# Reading an antibody interface on oxalate decarboxylase OxdC

The target is bacterial oxalate decarboxylase OxdC, possibly just one domain of it. The site spans strands, loops and a short helical stretch near the C-terminus, and the binder is an antibody Fv.

Target sequence: MFVYNKDVELSDLGGGVSRKILAYSDNIMSCEVYFETGAIGALHHHPHEQLTYVLSGSFEFTIGDEKKIVNQGDVLYKQPNVEHGCVCLEKGVLLDNFTPMRRDFIE

Starting Fv: VH: QVQLQQSGAELVKPGASVKISCKASGYTFTSFPINWVKQRPGKGLEWIGQIHPEDGYTNYNGKFKGKATLTADKSSSTAYMQFSSLTSEDSAVYFCARENMDFGRKFDYWGQGTTLTVSS VL: DIQMTQTTSSLSASLGDRVSISCRASQDIYNFLNWYQQKPDGTVKLLIHYANRLHSGVPSRFSGSGFGTDYSLTITNLEQEDIATYFCQQVFNRPWTFGAGTKLEIK

The predicted pose of the binder on its target:
């Protein structure tokens, strides 16, 4: 399966946050999430295991009790059900990978 | 069609326990949390807690922790809420609602409600 | 806990009217605010999510607005089926909390 980024619809999520749902199967999903400076990814949790790559920009992430600044090239691991969220410090893009797929994004 | 079908009305005595069911259909049950909400006449709506059916993970409103127990059965696509040590203050209509966890979080489908009456 | 205040407990209006229902949060909730309709038979439906996004199947005469701590639900061209109680809900921080409701009656 080939998914070409230019062909993927950018969905406005609100509050300066937008998303492209890239490729997925039952067991994995990749998304790009675009943040304007100051945009907030509100604290939440889900059973899905998650890796987040910072493709560009700078973010202050909260994961459980830890709060850290991450930049382009940095990777975050989020275990099932851990509370997490972020504030965008410099306009950027996150690559989110979920296992299993976020079926709630599609249904 | 997404549907949440709740069990019927309950009339119980103080000190008893009750288990209310919420059967889901028309969607992938394990992909969406189920939330429970209490409504007393004139008291508005109170969030009791949520359960993630995928792994059974729960969060409770501290007001109801130790009072309510949330469970889910994946094989029957059914969520349950059990109350113990019932008092007249527990008389209310109880709703289950499906949560969409995506950005902007919402309770997009609700059950029909279950009336619980606790009477001597 | 975040308190949600709907100061108007009941509202009476005529068919065809425009009404607005207010909801105030005790702190900023960053548009994580939903509106629900409860019909006289007890049925509850989602109307608006993320402060101003119309839920699928909801008539366009319903709209939401606001930011920060102050939010409103507006209903135009009131119809008989709009007799209901309207609740706001914040979903920014748990425990998620509701306003006390505003009952709409049509003369």
């Amino acid at each position: 399966m080939f998914v070409y980024n230019k062909d993927v619809e950018l969905s406005d999520l609100g509050g300066g946050v937008s998303r492209k749902i890239l490729a997925y199967s039952d067991n994995i999903m990749s998304c790009e999430v675009y943040f304007e400076t100051g945009a907030i990814g509100a604290l939440h949790h889900h059973p899905h295991e998650q890796l987040t790559y910072v493709l560009s920009g700078s973010f202050e992430f909260t994961i459980g009790d830890e709060k850290k600044i991450v930049n382009q090239g940095d990777v975050l691991y989020k275990q099932p059900n851990v509370e997490h969220g972020c504030v965008c410090l410099e306009k950027g893009v996150l690559l989110d990978n979920f296992t299993p797929m976020r079926r709630d994004f599609i249904e | 069609q997404v549907q949440l079908q709740q069990s019927g009305a309950e009339l119980v005595k103080p000190g008893a326990s009750v288990k209310i069911s919420c059967k889901a259909s028309g969607y992938t049950f394990t992909s969406f949390p189920i939330n429970w909400v209490k409504q007393r006449p004139g008291k508005g709506l109170e969030w009791i807690g949520q359960i993630h059916p995928e792994d059974g993970y729960t969060n409770y409103n501290g007001k109801f922790k130790g009072k309510a127990t949330l469970t889910a059965d994946k094989s029957s696509s059914t969520a349950y809420m059990q109350f113990s040590s019932l008092t007249s203050e527990d008389s209310a209509v109880y709703f289950c609602a499906r949560e969409n966890m995506d950005f902007g979080r919402k309770f997009d489908y609700w059950g029909q409600g279950t009336t619980l009456t606790v009477s001597s | 806990d975040i308190q949600m205040t709907q100061t108007t407990s009941s509202l009476s209006a005529s068919l065809g009217d425009r009404v607005s229902i207010s909801c105030r949060a005790s702190q900023d909730i960053y548009n994580f605010l939903n509106w629900y309709q409860q019909k006289p038979d007890g049925t509850v439906k989602l109307l608006i999510h993320y402060a101003n996004r119309l839920h699928s199947g909801v008539p366009s005469r319903f709209s939401g607005s606001g930011f920060g701590t102050d939010y409103s639900l507006t209903i135009t061209n009131l119809e008989q089926e709009d007799i209901a109680t309207y609740f706001c809900q914040q979903v920014f921080n748990r425990p998620w909390t509701f306003g006390a409701g505003t009952k709409l009656e049509i003369k």

HC and LC mark the binder's heavy and light chains, each numbered sequentially rather than by an antibody scheme. Structures and binding changes alike come from a computational model that evaluates predicted interfaces, not from measurement. Each mutant is compared with the parent, the best design up to that point.

## 1. What does HC T28W do in CDR-H1?

Prediction: The mutant binds about as tightly as the parent, which stays. HC Thr28 packs against target Arg103 and hydrogen-bonds to target Glu107. Tryptophan keeps only the packing, while the HC Asp102 backbone gains a hydrogen bond to target Asp104, perhaps compensating.

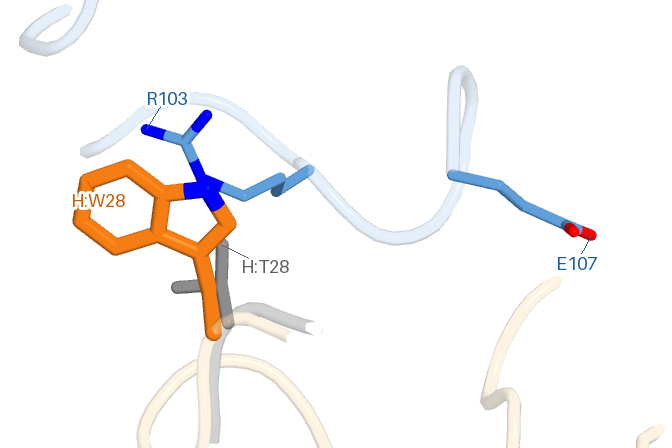
HC T28W beside target Arg103 and Glu107, with the old side chain gray, the new one orange and target residues blue. Dashes in these pictures mark polar contacts in a single prediction; the description keeps to bonds found in a majority of the models.

## 2. What does a hydroxyl change in HC F103Y?

Prediction: Binding is essentially unchanged, and phenylalanine stays. This CDR-H3 ring rests on target Leu13, Gly14 and Val17. Tyrosine gives up Gly14 but hydrogen-bonds to the backbone of target Ile40, apparently an even trade.

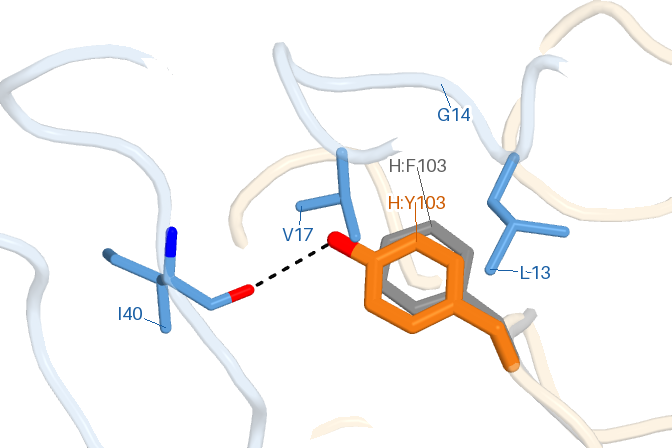
HC F103Y with target Leu13, Gly14, Val17 and Ile40.

## 3. How does CDR-H3 respond to HC D102G?

Prediction: The mutant binds much more weakly and is set aside. HC Asp102 forms a salt bridge with target Arg19 and packs on target Phe105. Glycine has no side chain for either job and may loosen the loop. The model cannot place this mutant reliably, so the cause remains an inference.

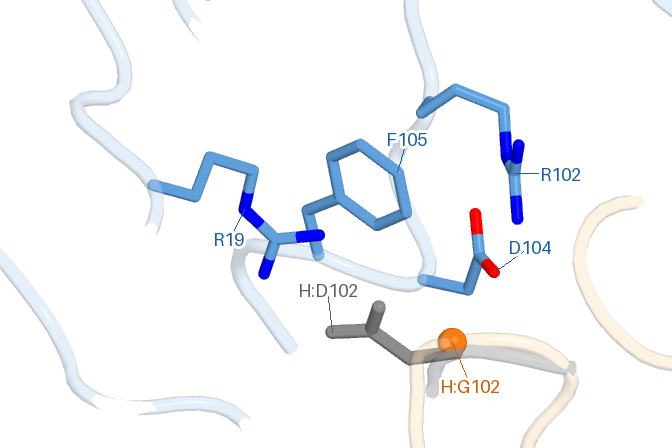
HC D102G overlaid on the parent's pose, with target Arg19, Arg102, Asp104 and Phe105.

## 4. What happens with a polar side chain in HC M101N?

Prediction: This mutant binds more tightly and becomes the parent. In CDR-H3, HC Met101 packs on target His46, whereas asparagine only grazes target His44. HC Gln50 and HC His52 also lose hydrogen bonds to target His45, and HC Ser31 eases away from target Arg103. These losses do not explain the gain.

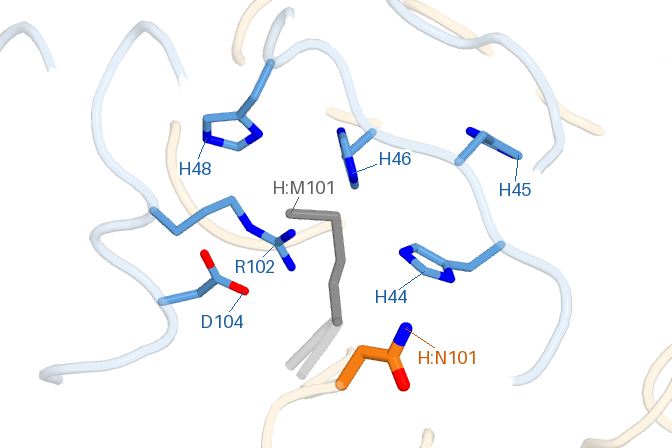
HC M101N among target His44, His45, His46, His48, Arg102 and Asp104.

## 5. What follows from swapping rings in HC Y27H?

Prediction: Much weaker binding follows, so tyrosine stays. HC Tyr27 only brushes target Glu107, and the histidine mutant has no dependable pose. So faint a contact hardly accounts for the drop; the tyrosine may instead support the shape of CDR-H1.

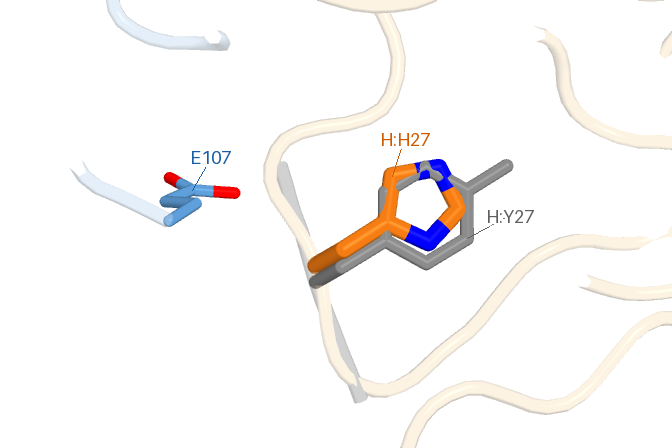
HC Y27H near target Glu107.

## 6. How does an aromatic ring fare in HC E54Y?

Prediction: The mutant binds more tightly, and the new parent carries HC M101N/E54Y. In CDR-H2, HC Glu54 packs on target Pro47 alone, while tyrosine also reaches target Pro100. Aromatic faces pair well with proline rings, a likely source of the gain.

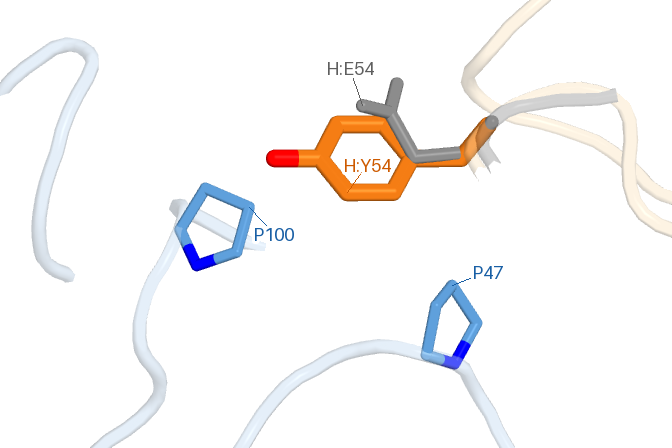
HC E54Y with target Pro47 and Pro100.

## 7. What does a negative charge do in HC Y57D?

Prediction: It makes the Fv bind much more weakly, and the parent stands. HC Tyr57, in CDR-H2, lies against target His45 and Asn81. Aspartate still touches Asn81 but replaces the packing on His45 with a hydrogen bond, which seems a poor substitute for a broad ring.

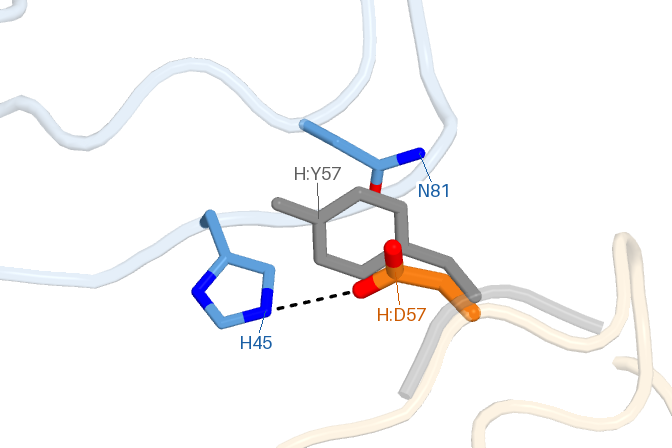
HC Y57D beside target His45 and Asn81.

## 8. What does one extra methylene change in HC D55E?

Prediction: The mutant binds far more weakly and is dropped. HC Asp55, in CDR-H2, hydrogen-bonds to target Asn81. Glutamate keeps the charge, yet its placement is too uncertain to read contacts from. Reach or loop geometry probably matters beyond charge.

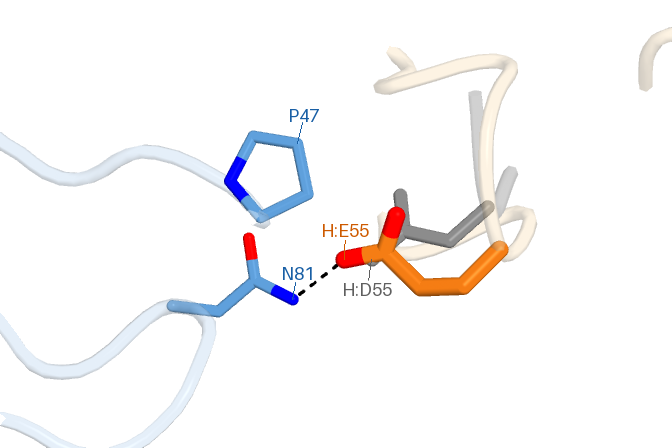
HC D55E near target Pro47 and Asn81.

## 9. How does lysine fare in HC T28K?

Prediction: Binding is much weaker, so threonine remains. In this parent, HC Thr28 hydrogen-bonds to target Glu107 through both side chain and backbone. Lysine loses these bonds and packs on target Arg103, bringing positive charges together, although HC Arg98 gains a salt bridge to Glu107. Since tryptophan gives up a Glu107 bond at no apparent cost, repulsion is the likelier cause.

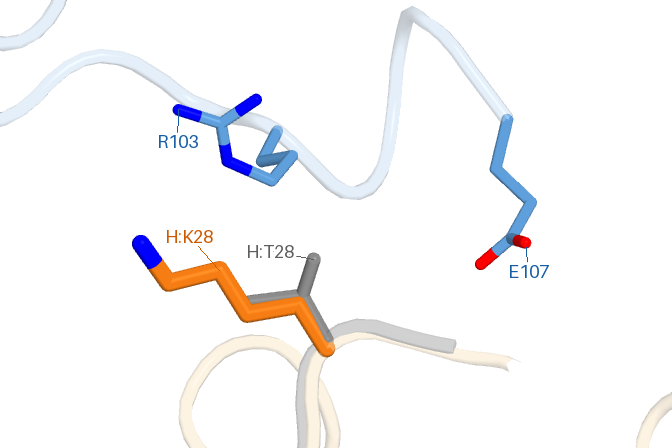
HC T28K with target Arg103 and Glu107.

## 10. What does an amide do in HC S31N?

Prediction: The mutant binds more weakly and is not kept. HC Ser31, in CDR-H1, only skims target Arg103 and Asp104. Asparagine packs on Arg103 and hydrogen-bonds to target Glu107, but HC Thr28 loses its own packing on Arg103, suggesting that the neighbors compete.

Farther off, HC Phe103 trades target Val17 for Asp12, and LC Tyr50 gains a hydrogen bond to the target Gly15 backbone.

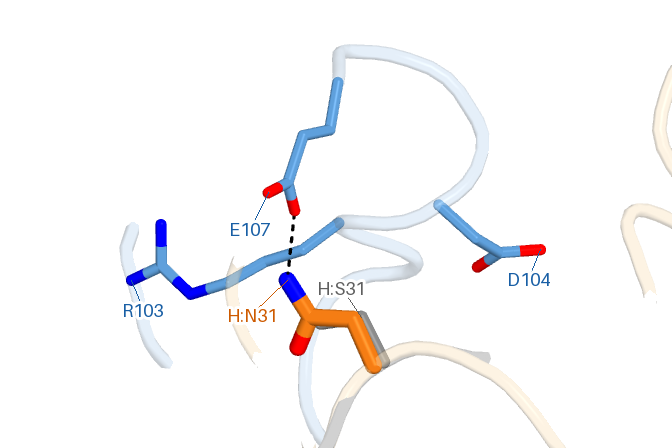
HC S31N beside target Arg103, Asp104 and Glu107.

## 11. How does CDR-H2 take the proline of HC D55P?

Prediction: The Fv binds much more weakly, leaving the parent in place. Proline cannot reproduce the side-chain hydrogen bond from HC Asp55 to target Asn81, and it constrains the backbone. As with glutamate, no trustworthy pose emerges, so a need for aspartate's particular geometry is only inferred.

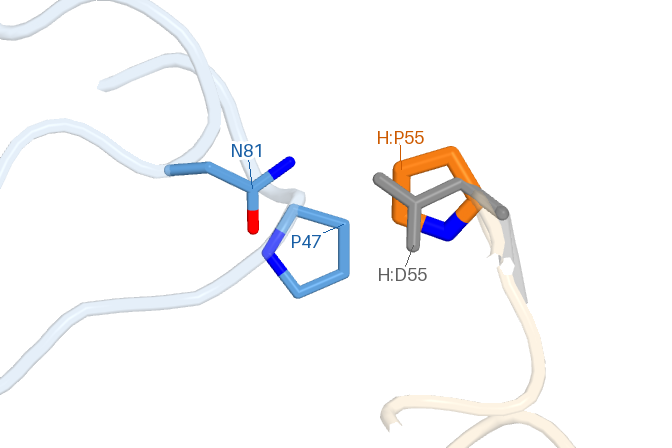
HC D55P overlaid on the parent's pose, with target Pro47 and Asn81.

## 12. What does an acidic side chain do in HC S31D?

Prediction: This mutant binds more weakly, and serine stays. Where serine makes only light contact, aspartate packs on target Arg103 and forms a salt bridge with it, but also sits near the like-charged target Glu107. HC Thr28 loses its Arg103 packing and its hydrogen bonds to Glu107. Both larger residues at HC position 31 thus appear to displace that neighbor.

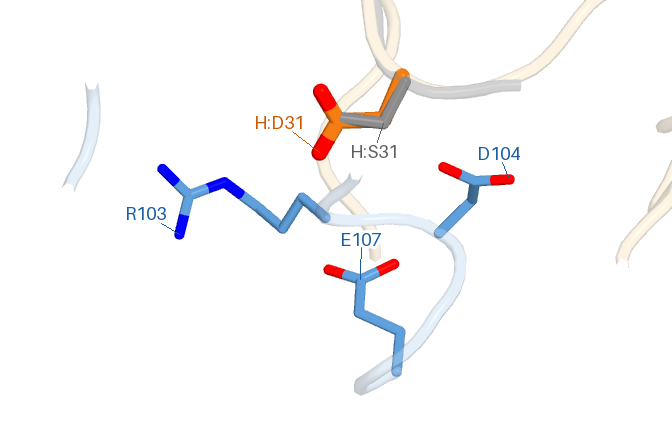
HC S31D with target Arg103, Asp104 and Glu107.

## 13. What does HC F103Y do in the present parent?

Prediction: Binding again stays about level, and phenylalanine is retained. Tyrosine keeps target Leu13 and Val17 and loses Gly14. This time it makes no hydrogen bond to target Ile40, while LC Tyr50 gains one to the target Gly15 backbone. The ring, common to both residues, probably does the work.

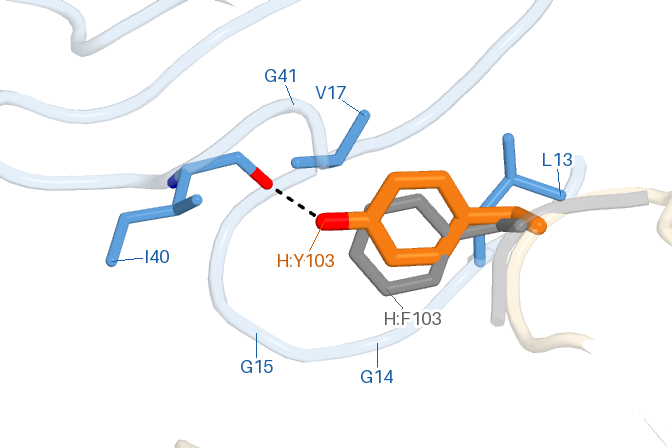
HC F103Y among target Leu13, Gly14, Gly15, Val17, Ile40 and Gly41.

## 14. How does an aliphatic side chain fare in HC Y57L?

Prediction: The mutant binds more weakly and is passed over. Leucine keeps tyrosine's packing on target Asn81 but not on target His45. Aspartate loses the same packing at greater predicted cost, suggesting that nonpolar bulk helps and a ring against His45 helps more.

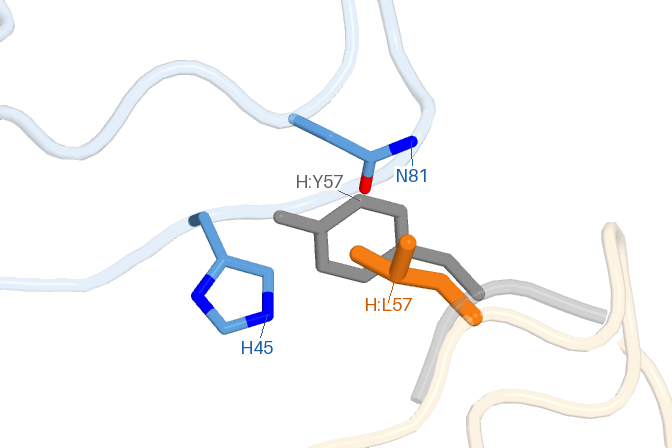
HC Y57L beside target His45 and Asn81.

## 15. What does adding a side chain do in HC G104D?

Prediction: The mutant binds more tightly and takes over as parent. Neither glycine nor aspartate at this CDR-H3 position makes a persistent target contact, so contacts offer no explanation. Aspartate might restrict the loop to a useful shape.

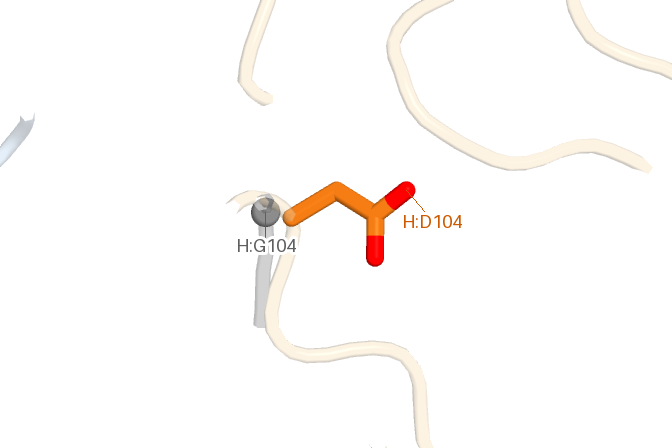
HC G104D, with no target residue close enough to be drawn.

## 16. What does a small side chain do in HC Y54S?

Prediction: Binding is much weaker, and tyrosine stays. Serine hardly reaches target Pro47 and loses target Pro100. HC His52 and LC Arg94 regain contacts with target His45, apparently without making up the loss. Across serine, glutamate and tyrosine, covering both prolines seems to be the advantage.

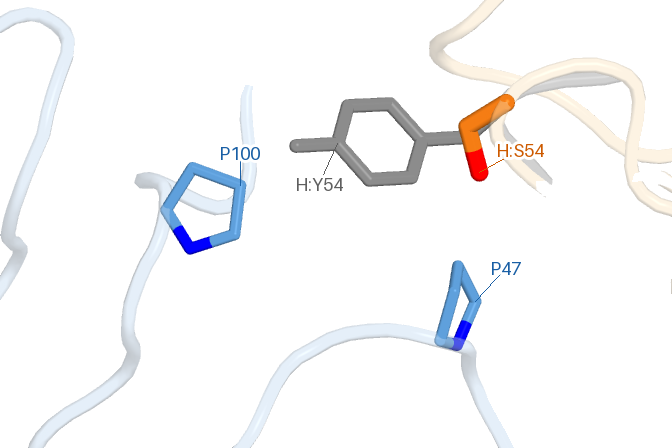
HC Y54S with target Pro47 and Pro100.

## The resulting design

The best design carries HC M101N/E54Y/G104D. It is predicted to bind much more tightly than the starting Fv, with a confidently modelled interface.

Final Fv: VH: QVQLQQSGAELVKPGASVKISCKASGYTFTSFPINWVKQRPGKGLEWIGQIHPYDGYTNYNGKFKGKATLTADKSSSTAYMQFSSLTSEDSAVYFCARENNDFDRKFDYWGQGTTLTVSS VL: DIQMTQTTSSLSASLGDRVSISCRASQDIYNFLNWYQQKPDGTVKLLIHYANRLHSGVPSRFSGSGFGTDYSLTITNLEQEDIATYFCQQVFNRPWTFGAGTKLEIK

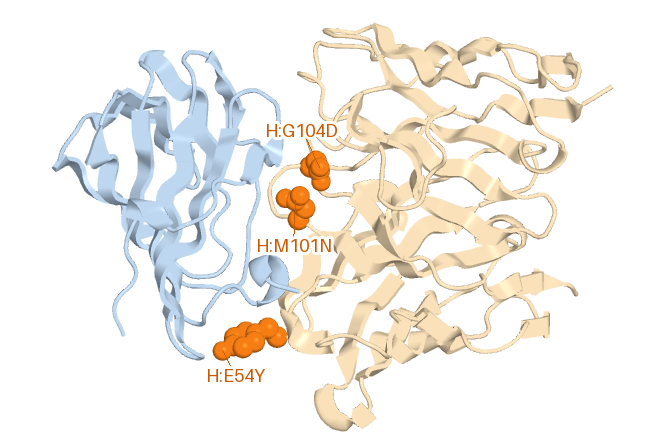
The whole final complex, with the target pale blue, the binder pale orange and side chains that differ from the start as orange spheres.

## What this target wants

The predictions favor aromatic rings at HC Tyr54, over target Pro47 and Pro100, and at HC Tyr57, against target His45 and Asn81. Either phenylalanine or tyrosine suits HC position 103, on target Leu13 and Val17. They also favor HC Asp102 facing target Arg19 and HC Asp55 facing target Asn81. HC Asn101 and HC Asp104 help for reasons the contacts leave open.

The light chain's contacts go untested. LC Tyr30 and LC Phe32 pack on target Ile40, LC Tyr50 covers target Gly14 and Gly15, and LC Arg53 and LC Arg94 form salt bridges with target Asp12 and Glu83, respectively.

Around target Arg103 and Glu107, the predictions favor keeping HC Tyr27, a small HC Ser31 and an uncharged HC position 28. They argue against lysine beside Arg103, against shrinking the CDR-H2 tyrosines, and against adding a polar contact at the cost of existing packing.